The target was an SGNH/GDSL hydrolase family protein from an unclassified Clostridium.

Target sequence: MTVENKGCGGAFSYQINKYLDTLISSDDNLVFVLMGLNDRKRKNGMGELKANCECVVDQLIRKGKMVVLLTPTPSVHSNEYYPNRIYHTDEVVGILRDIADSKNFLLVDNYKYITEHLAKNQLVIDDVIYGEGCINDGLHPSDYVQKLIFQNLIETLQI

Starting nanobody, numbered sequentially along the chain: QVQLQESGGGLVQAGGSLRLSCAASGTSSSIIGMGWYRQAPGKERELVAGIFETGGTQYADSVKGRFTISRDNAKNTVYLQMNSLKPEDTAVYYCAVYMFRRDDPPEPDEYWGQGTQVTVSS

The two are predicted to dock like this:
Amino acid sequence: MTVENKGCGGAFSYQINKYLDTLISSDDNLVFVLMGLNDRKRKNGMGELKANCECVVDQLIRKGKMVVLLTPTPSVHSNEYYPNRIYHTDEVVGILRDIADSKNFLLVDNYKYITEHLAKNQLVIDDVIYGEGCINDGLHPSDYVQKLIFQNLIETLQI
Amino acid sequence: QVQLQESGGGLVQAGGSLRLSCAASGTSSSIIGMGWYRQAPGKERELVAGIFETGGTQYADSVKGRFTISRDNAKNTVYLQMNSLKPEDTAVYYCAVYMFRRDDPPEPDEYWGQGTQVTVSS
């Protein structure tokens, strides 16, 4: 079971924090957490992301959940450099990595895995993805990217 | 068929220690992690401690510094060392295993033990 941030027109980290009780059911026992792509638009977005993500994961632990953090897929070029982006995806990734390390959480680092895989095959994310940089959006944008996400999950969990 | 066997529960005086064990059998692969949960009468089940296949651990605030989760990969067994026990630790303790089934696509699944009673008397 997962808490998903659909990112690309969806929730900021402060909204996820504010409405966490409505996003999580008592039946969720293992939670995958991804947030932060929209925070690239906010003036203090990386400070807010750090504070809100830490607060969200601490609340999930208090609610009796096991927590796994994820980093997003790389963003297509046009999204990454759209004019309202104050920050870039690699800064979001850095915040999420730091939180996982400091709290000793398991991290599924999709950004690293997919970027390295694409580079080995002389591809960029624009070649293989449709839509936003959200990993688990509801339309299943690309079978190629989905397979990479699942492969990284399997390897990271050592399963 | 995955099966979980908890052991190590019982009655102990406040300030004492217990060690719970949970042995998983029937697993072929694909364990994400294992965890200990507890439920006292009239309360919701809560995570006590969890451990991932990779060794990362997570604890409820109420048990940090007193309880330690550990794992023996060779035996597919998870342990919960419970020190400085308090009456409020009294509960049925359950072991859980989280795994992906090897379907196409893989699907997450969870399995639970039958529970072991821990009673801490004052």

All structures and binding outcomes here were computed, not measured.

## Candidate 1

Mutating S to A at position 30 (CDR1) and G to E at position 50 (CDR2) sharply lowered predicted affinity. The original residues had grazed target I159 and M66, respectively, but the mutant could not be placed reliably, leaving no contacts to explain the loss. The starting nanobody remained the working design.

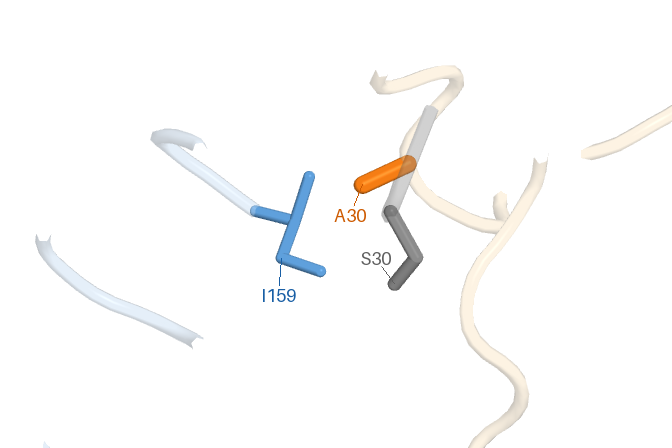
S to A at position 30 near target I159, overlaid on the earlier pose, with the old side chain gray, the new orange and the target blue. These views use one predicted model apiece and draw its polar contacts as dashes; the discussion ignores those that don't recur across predictions.

## Candidate 2

With Y to F at position 98 (CDR3), computed binding went up. The ring kept its contacts with target N29, L30 and M66 and added M1, while binder Y37 and L47 gained hydrogen bonds to the target backbone. Losing the hydroxyl probably suited this largely nonpolar patch. F98 entered the working design.

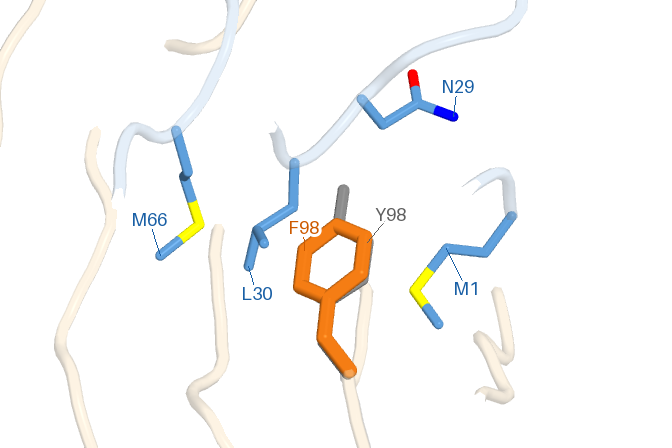
Y to F at position 98, with target M1, N29, L30 and M66.

## Candidate 3

The mutation T to A at position 57 (CDR2) underperformed in silico and was dropped. Either residue only brushed target N104, so the cost may have arisen elsewhere, as in the lost backbone hydrogen bond between binder L47 and target G64.

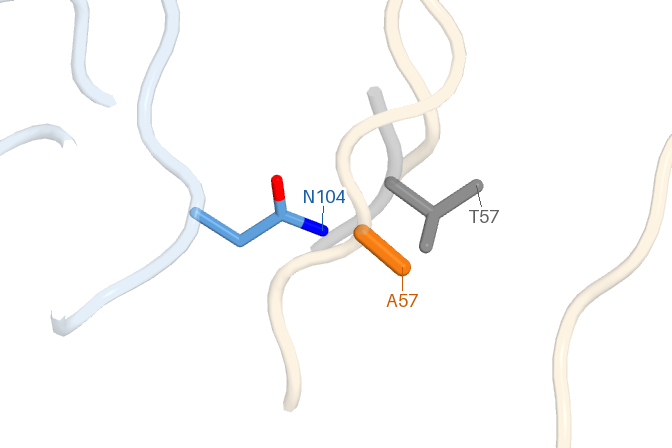
T to A at position 57, beside target N104.

## Candidate 4

Predicted affinity was far lower with F to H at position 52 (CDR2). Phenylalanine had rested against target M66, V68 and L106. Histidine traded V68 for target F105 and hydrogen-bonded to the V67 backbone, apparently poor compensation for putting a polar ring on a hydrophobic surface. F52 stayed.

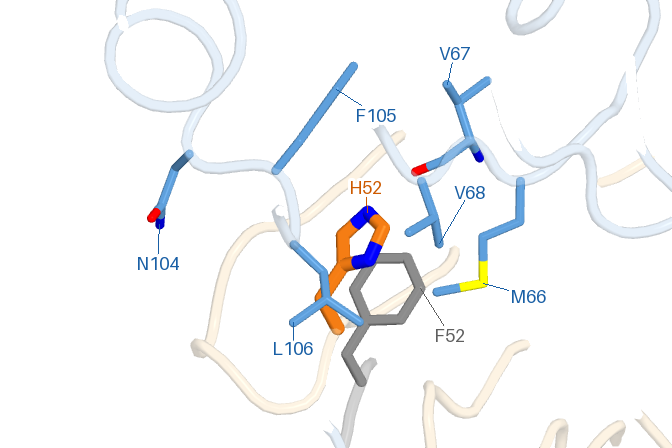
F to H at position 52, with target M66, V67, V68, F105 and L106.

## Candidate 5

Changing F to L at position 98 sent computed binding steeply down. Phenylalanine had contacted target M1, N29, L30 and M66, whereas leucine yielded no dependable binding geometry. Since tyrosine had also supported a complex, the site seemed to need a flat aromatic ring, and F98 was retained.

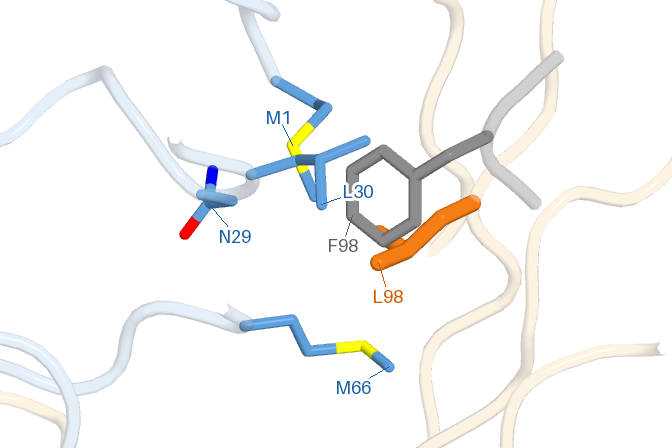
F to L at position 98, with target M1, N29, L30 and M66.

## Candidate 6

With P to F at position 108 (CDR3), the candidate underperformed the working design in silico. Proline had touched target M1, and phenylalanine reached V3 and F32 as well. However, binder Y37 and R45 lost hydrogen bonds to target N29, which may have outweighed the added packing. P108 stayed.

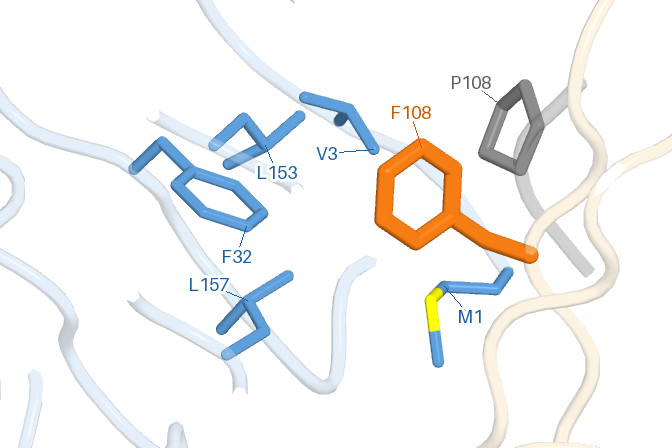
P to F at position 108, with target M1, V3 and F32.

## Candidate 7

Mutating P to F at position 106 (CDR3) made predicted affinity far higher. Proline had only skimmed target F150. In a shifted pose, phenylalanine lay against target T2, F32, L70 and L153, and its backbone hydrogen-bonded to that of M1. The large ring plausibly anchored the loop on a hydrophobic patch beyond proline's reach. F106 was carried forward.

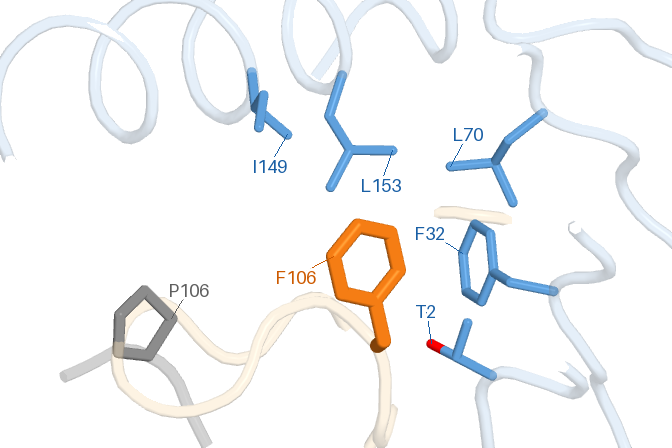
P to F at position 106, with target T2, F32, L70, I149 and L153 and the old binder overlaid on the new pose.

## Candidate 8

Together, S to L at position 29 (CDR1) and P to V at position 108 lowered computed binding, and neither was kept. Leucine grazed target I159, where serine had made no lasting contact. Valine loosened the packing that proline now made against target L30 and F32, a possible cause, though this pair could not separate the effects.

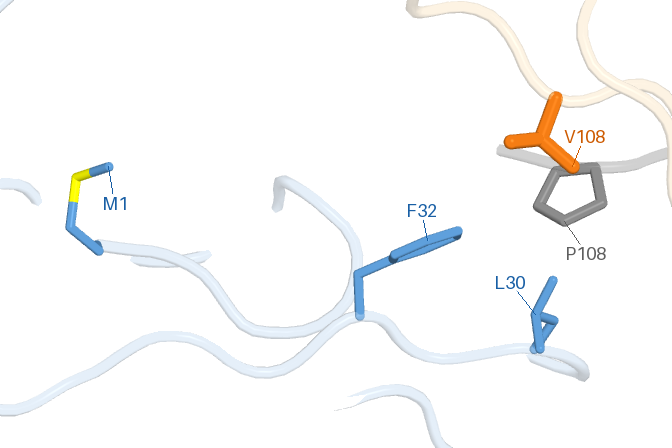
P to V at position 108, with target M1, L30 and F32.

## Candidate 9

Combining I to V at position 32 (CDR1) with P to V at position 108 gave much lower predicted affinity. Binder V32 still met target L157, while V108 kept target F32 but lost L30. Thinner hydrophobic packing may have contributed, but neither mutation could be singled out. Both were discarded.

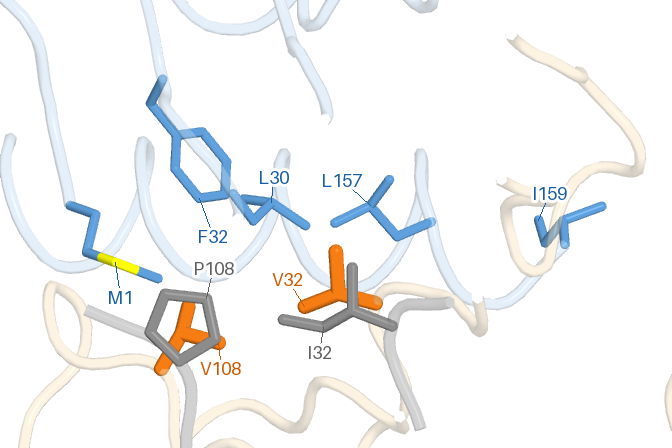
I to V at position 32 and P to V at position 108, with target L30, F32 and L157.

## Candidate 10

Computed binding fell heavily with G to K at position 50, so glycine stayed. It had sat at the edge of target M66, and no trustworthy complex emerged with lysine. Taken with the earlier glutamate, this suggested little room for a long side chain of either charge.

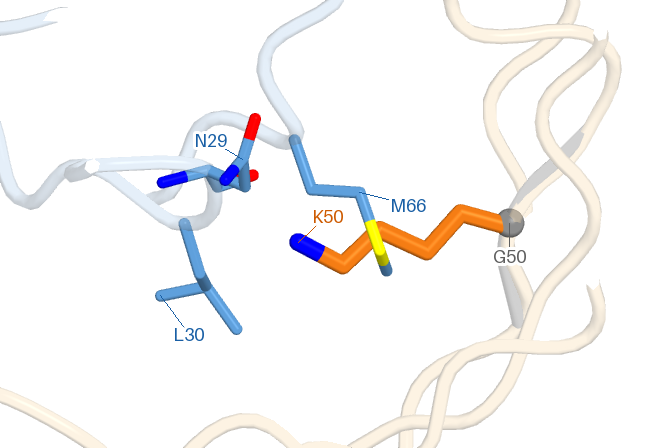
G to K at position 50, overlaid on the earlier pose, with target N29, L30 and M66.

## Candidate 11

Changing E to T at position 110 (CDR3) left predicted affinity about the same. Threonine lost glutamate's hydrogen bond to the backbone of target N29 but preserved packing and a hydrogen bond with that residue, which apparently sufficed. The working design kept E110.

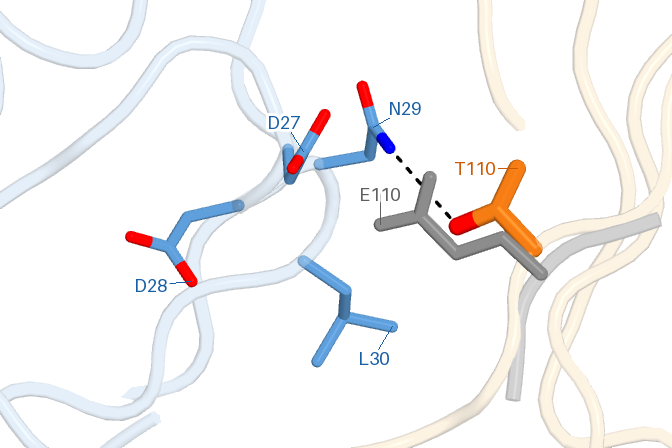
E to T at position 110, with target D27, D28, N29 and L30.

## Candidate 12

The pair G to A at position 33 (CDR1) and G to T at position 56 (CDR2) outperformed the working design in silico. Neither glycine had made a persistent contact. Alanine now met target M66, and threonine lightly touched target N104 and L106. Filling space or stiffening the loops could have helped, though neither mutation was tested alone. Both were adopted.

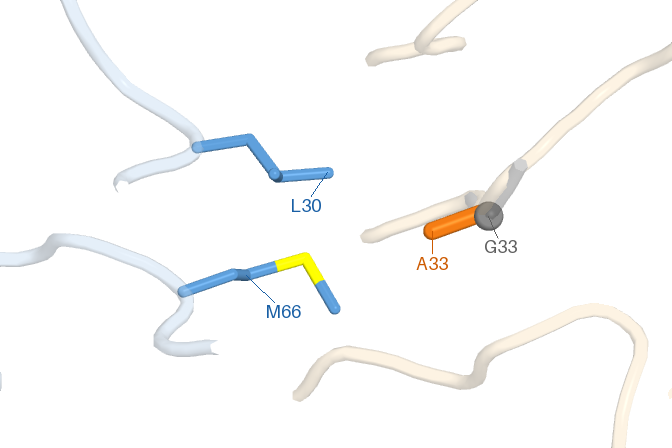
G to A at position 33, with target L30 and M66.

## Candidate 13

With P to E at position 105 (CDR3), predicted affinity was much lower. Proline's packing against target F150 dwindled to a glancing contact, and binder F106 lost target F32 and L70. A flexible, charged residue probably suited the aromatic surface poorly and unsettled the neighboring anchor. P105 remained.

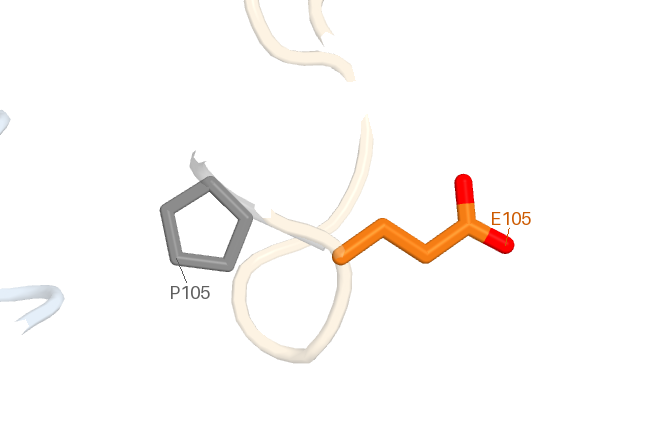
P to E at position 105, with the old binder overlaid on the new pose and no target residue near enough to draw.

## Candidate 14

On its own, S to A at position 30 left computed binding essentially unchanged and was not adopted. Both residues contacted target I159, so the hydroxyl seemed dispensable. This pointed to the glutamate as the problem in candidate 1, although the working design had since changed.

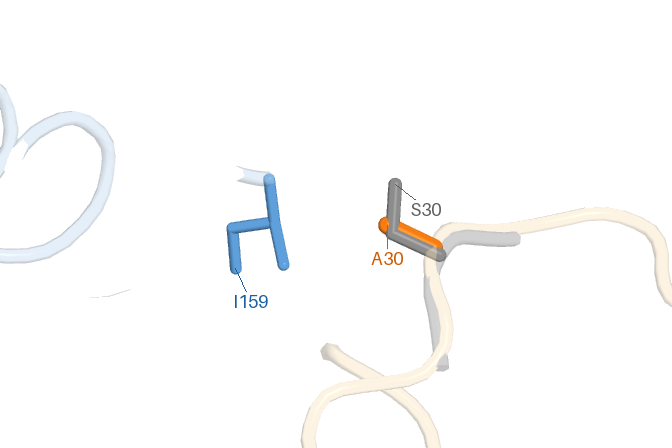
S to A at position 30, beside target I159.

## Candidate 15

Tested alone, P to V at position 108 underperformed in silico. Valine held target F32 but lost L30, and new hydrogen bonds from the CDR1 backbone to target Q158 did not make up the difference. Because phenylalanine had also fallen short, proline's compact, rigid ring may have shaped the loop favorably. It was retained.

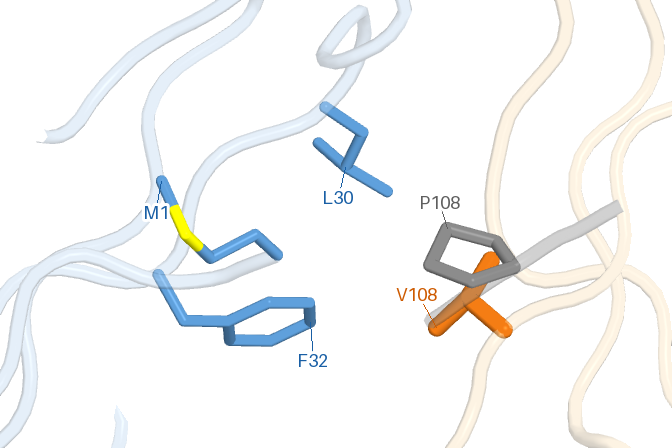
P to V at position 108, with target M1, L30 and F32.

## Candidate 16

Predicted affinity held steady with T to V at position 54 (CDR2). These similarly shaped side chains both lay against target L106, L157 and Q158, suggesting that shape mattered more than the hydroxyl. T54 stayed.

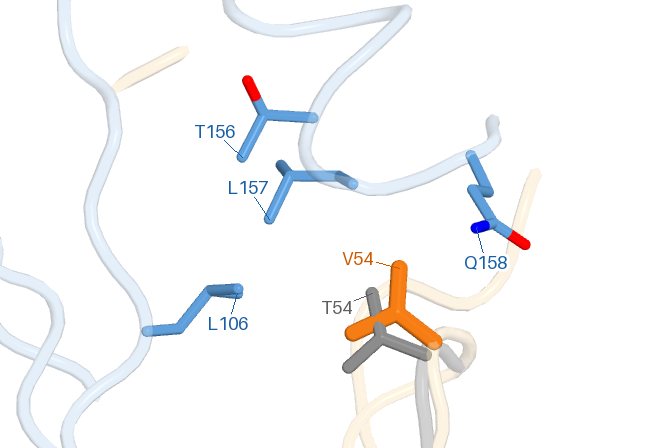
T to V at position 54, with target L106, L157 and Q158.

## Candidate 17

Pairing S to P at position 30 with E to A at position 107 (CDR3) made no clear difference to computed binding. Proline preserved the contact with target I159. Alanine gave up a hydrogen bond and most packing with target M1 but removed a negative charge near target D28, so the effects may have cancelled. Neither mutation was kept.

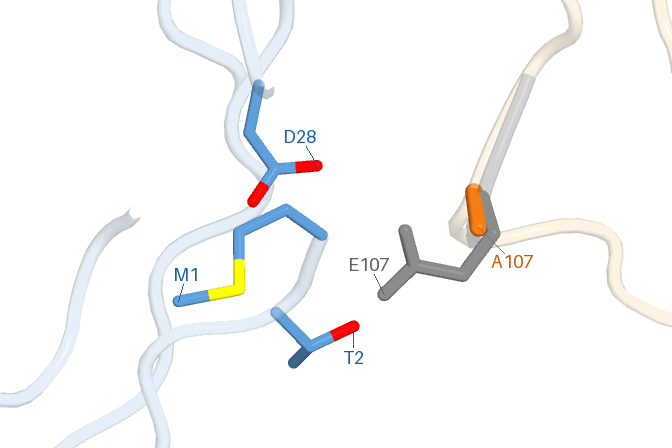
E to A at position 107, with target M1, T2 and D28.

## The final design

Candidate 12 was the best overall and far outperformed the starting nanobody in silico. It carried G to A at position 33, G to T at position 56, Y to F at position 98 and P to F at position 106.

Final sequence: QVQLQESGGGLVQAGGSLRLSCAASGTSSSIIAMGWYRQAPGKERELVAGIFETGTTQYADSVKGRFTISRDNAKNTVYLQMNSLKPEDTAVYYCAVFMFRRDDPFEPDEYWGQGTQVTVSS

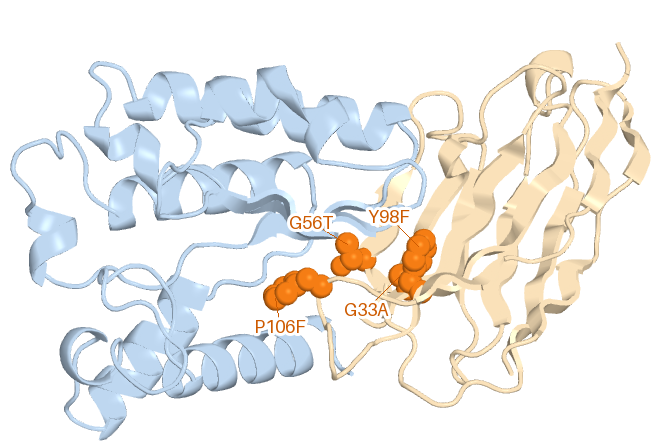
The final complex, with the target pale blue, the binder pale orange and the mutated side chains as orange spheres.

The predictions favored a binder that covered the target's hydrophobic strands and helices with aromatic rings. Binder F52 lay on target M66, V68 and L106, binder F98 on N29, L30 and M66, binder F100 on F150, I154 and I159, and binder F106 on F32, L70, I149 and L153. Prolines were preferred at binder positions 105 and 108, as was the pair A33 and T56 over glycines. Hydrogen bonds ran from binder Q58 to the target V67 backbone and from binder E110 to target N29, where threonine served about equally well.

Binder positions 30 and 54 tolerated the small replacements tried. The predictions disfavored long, charged side chains at 50 and 105, a polar ring at 52, trimming to alanine at 57, loss of the aromatic ring at 98, and valine or phenylalanine at 108.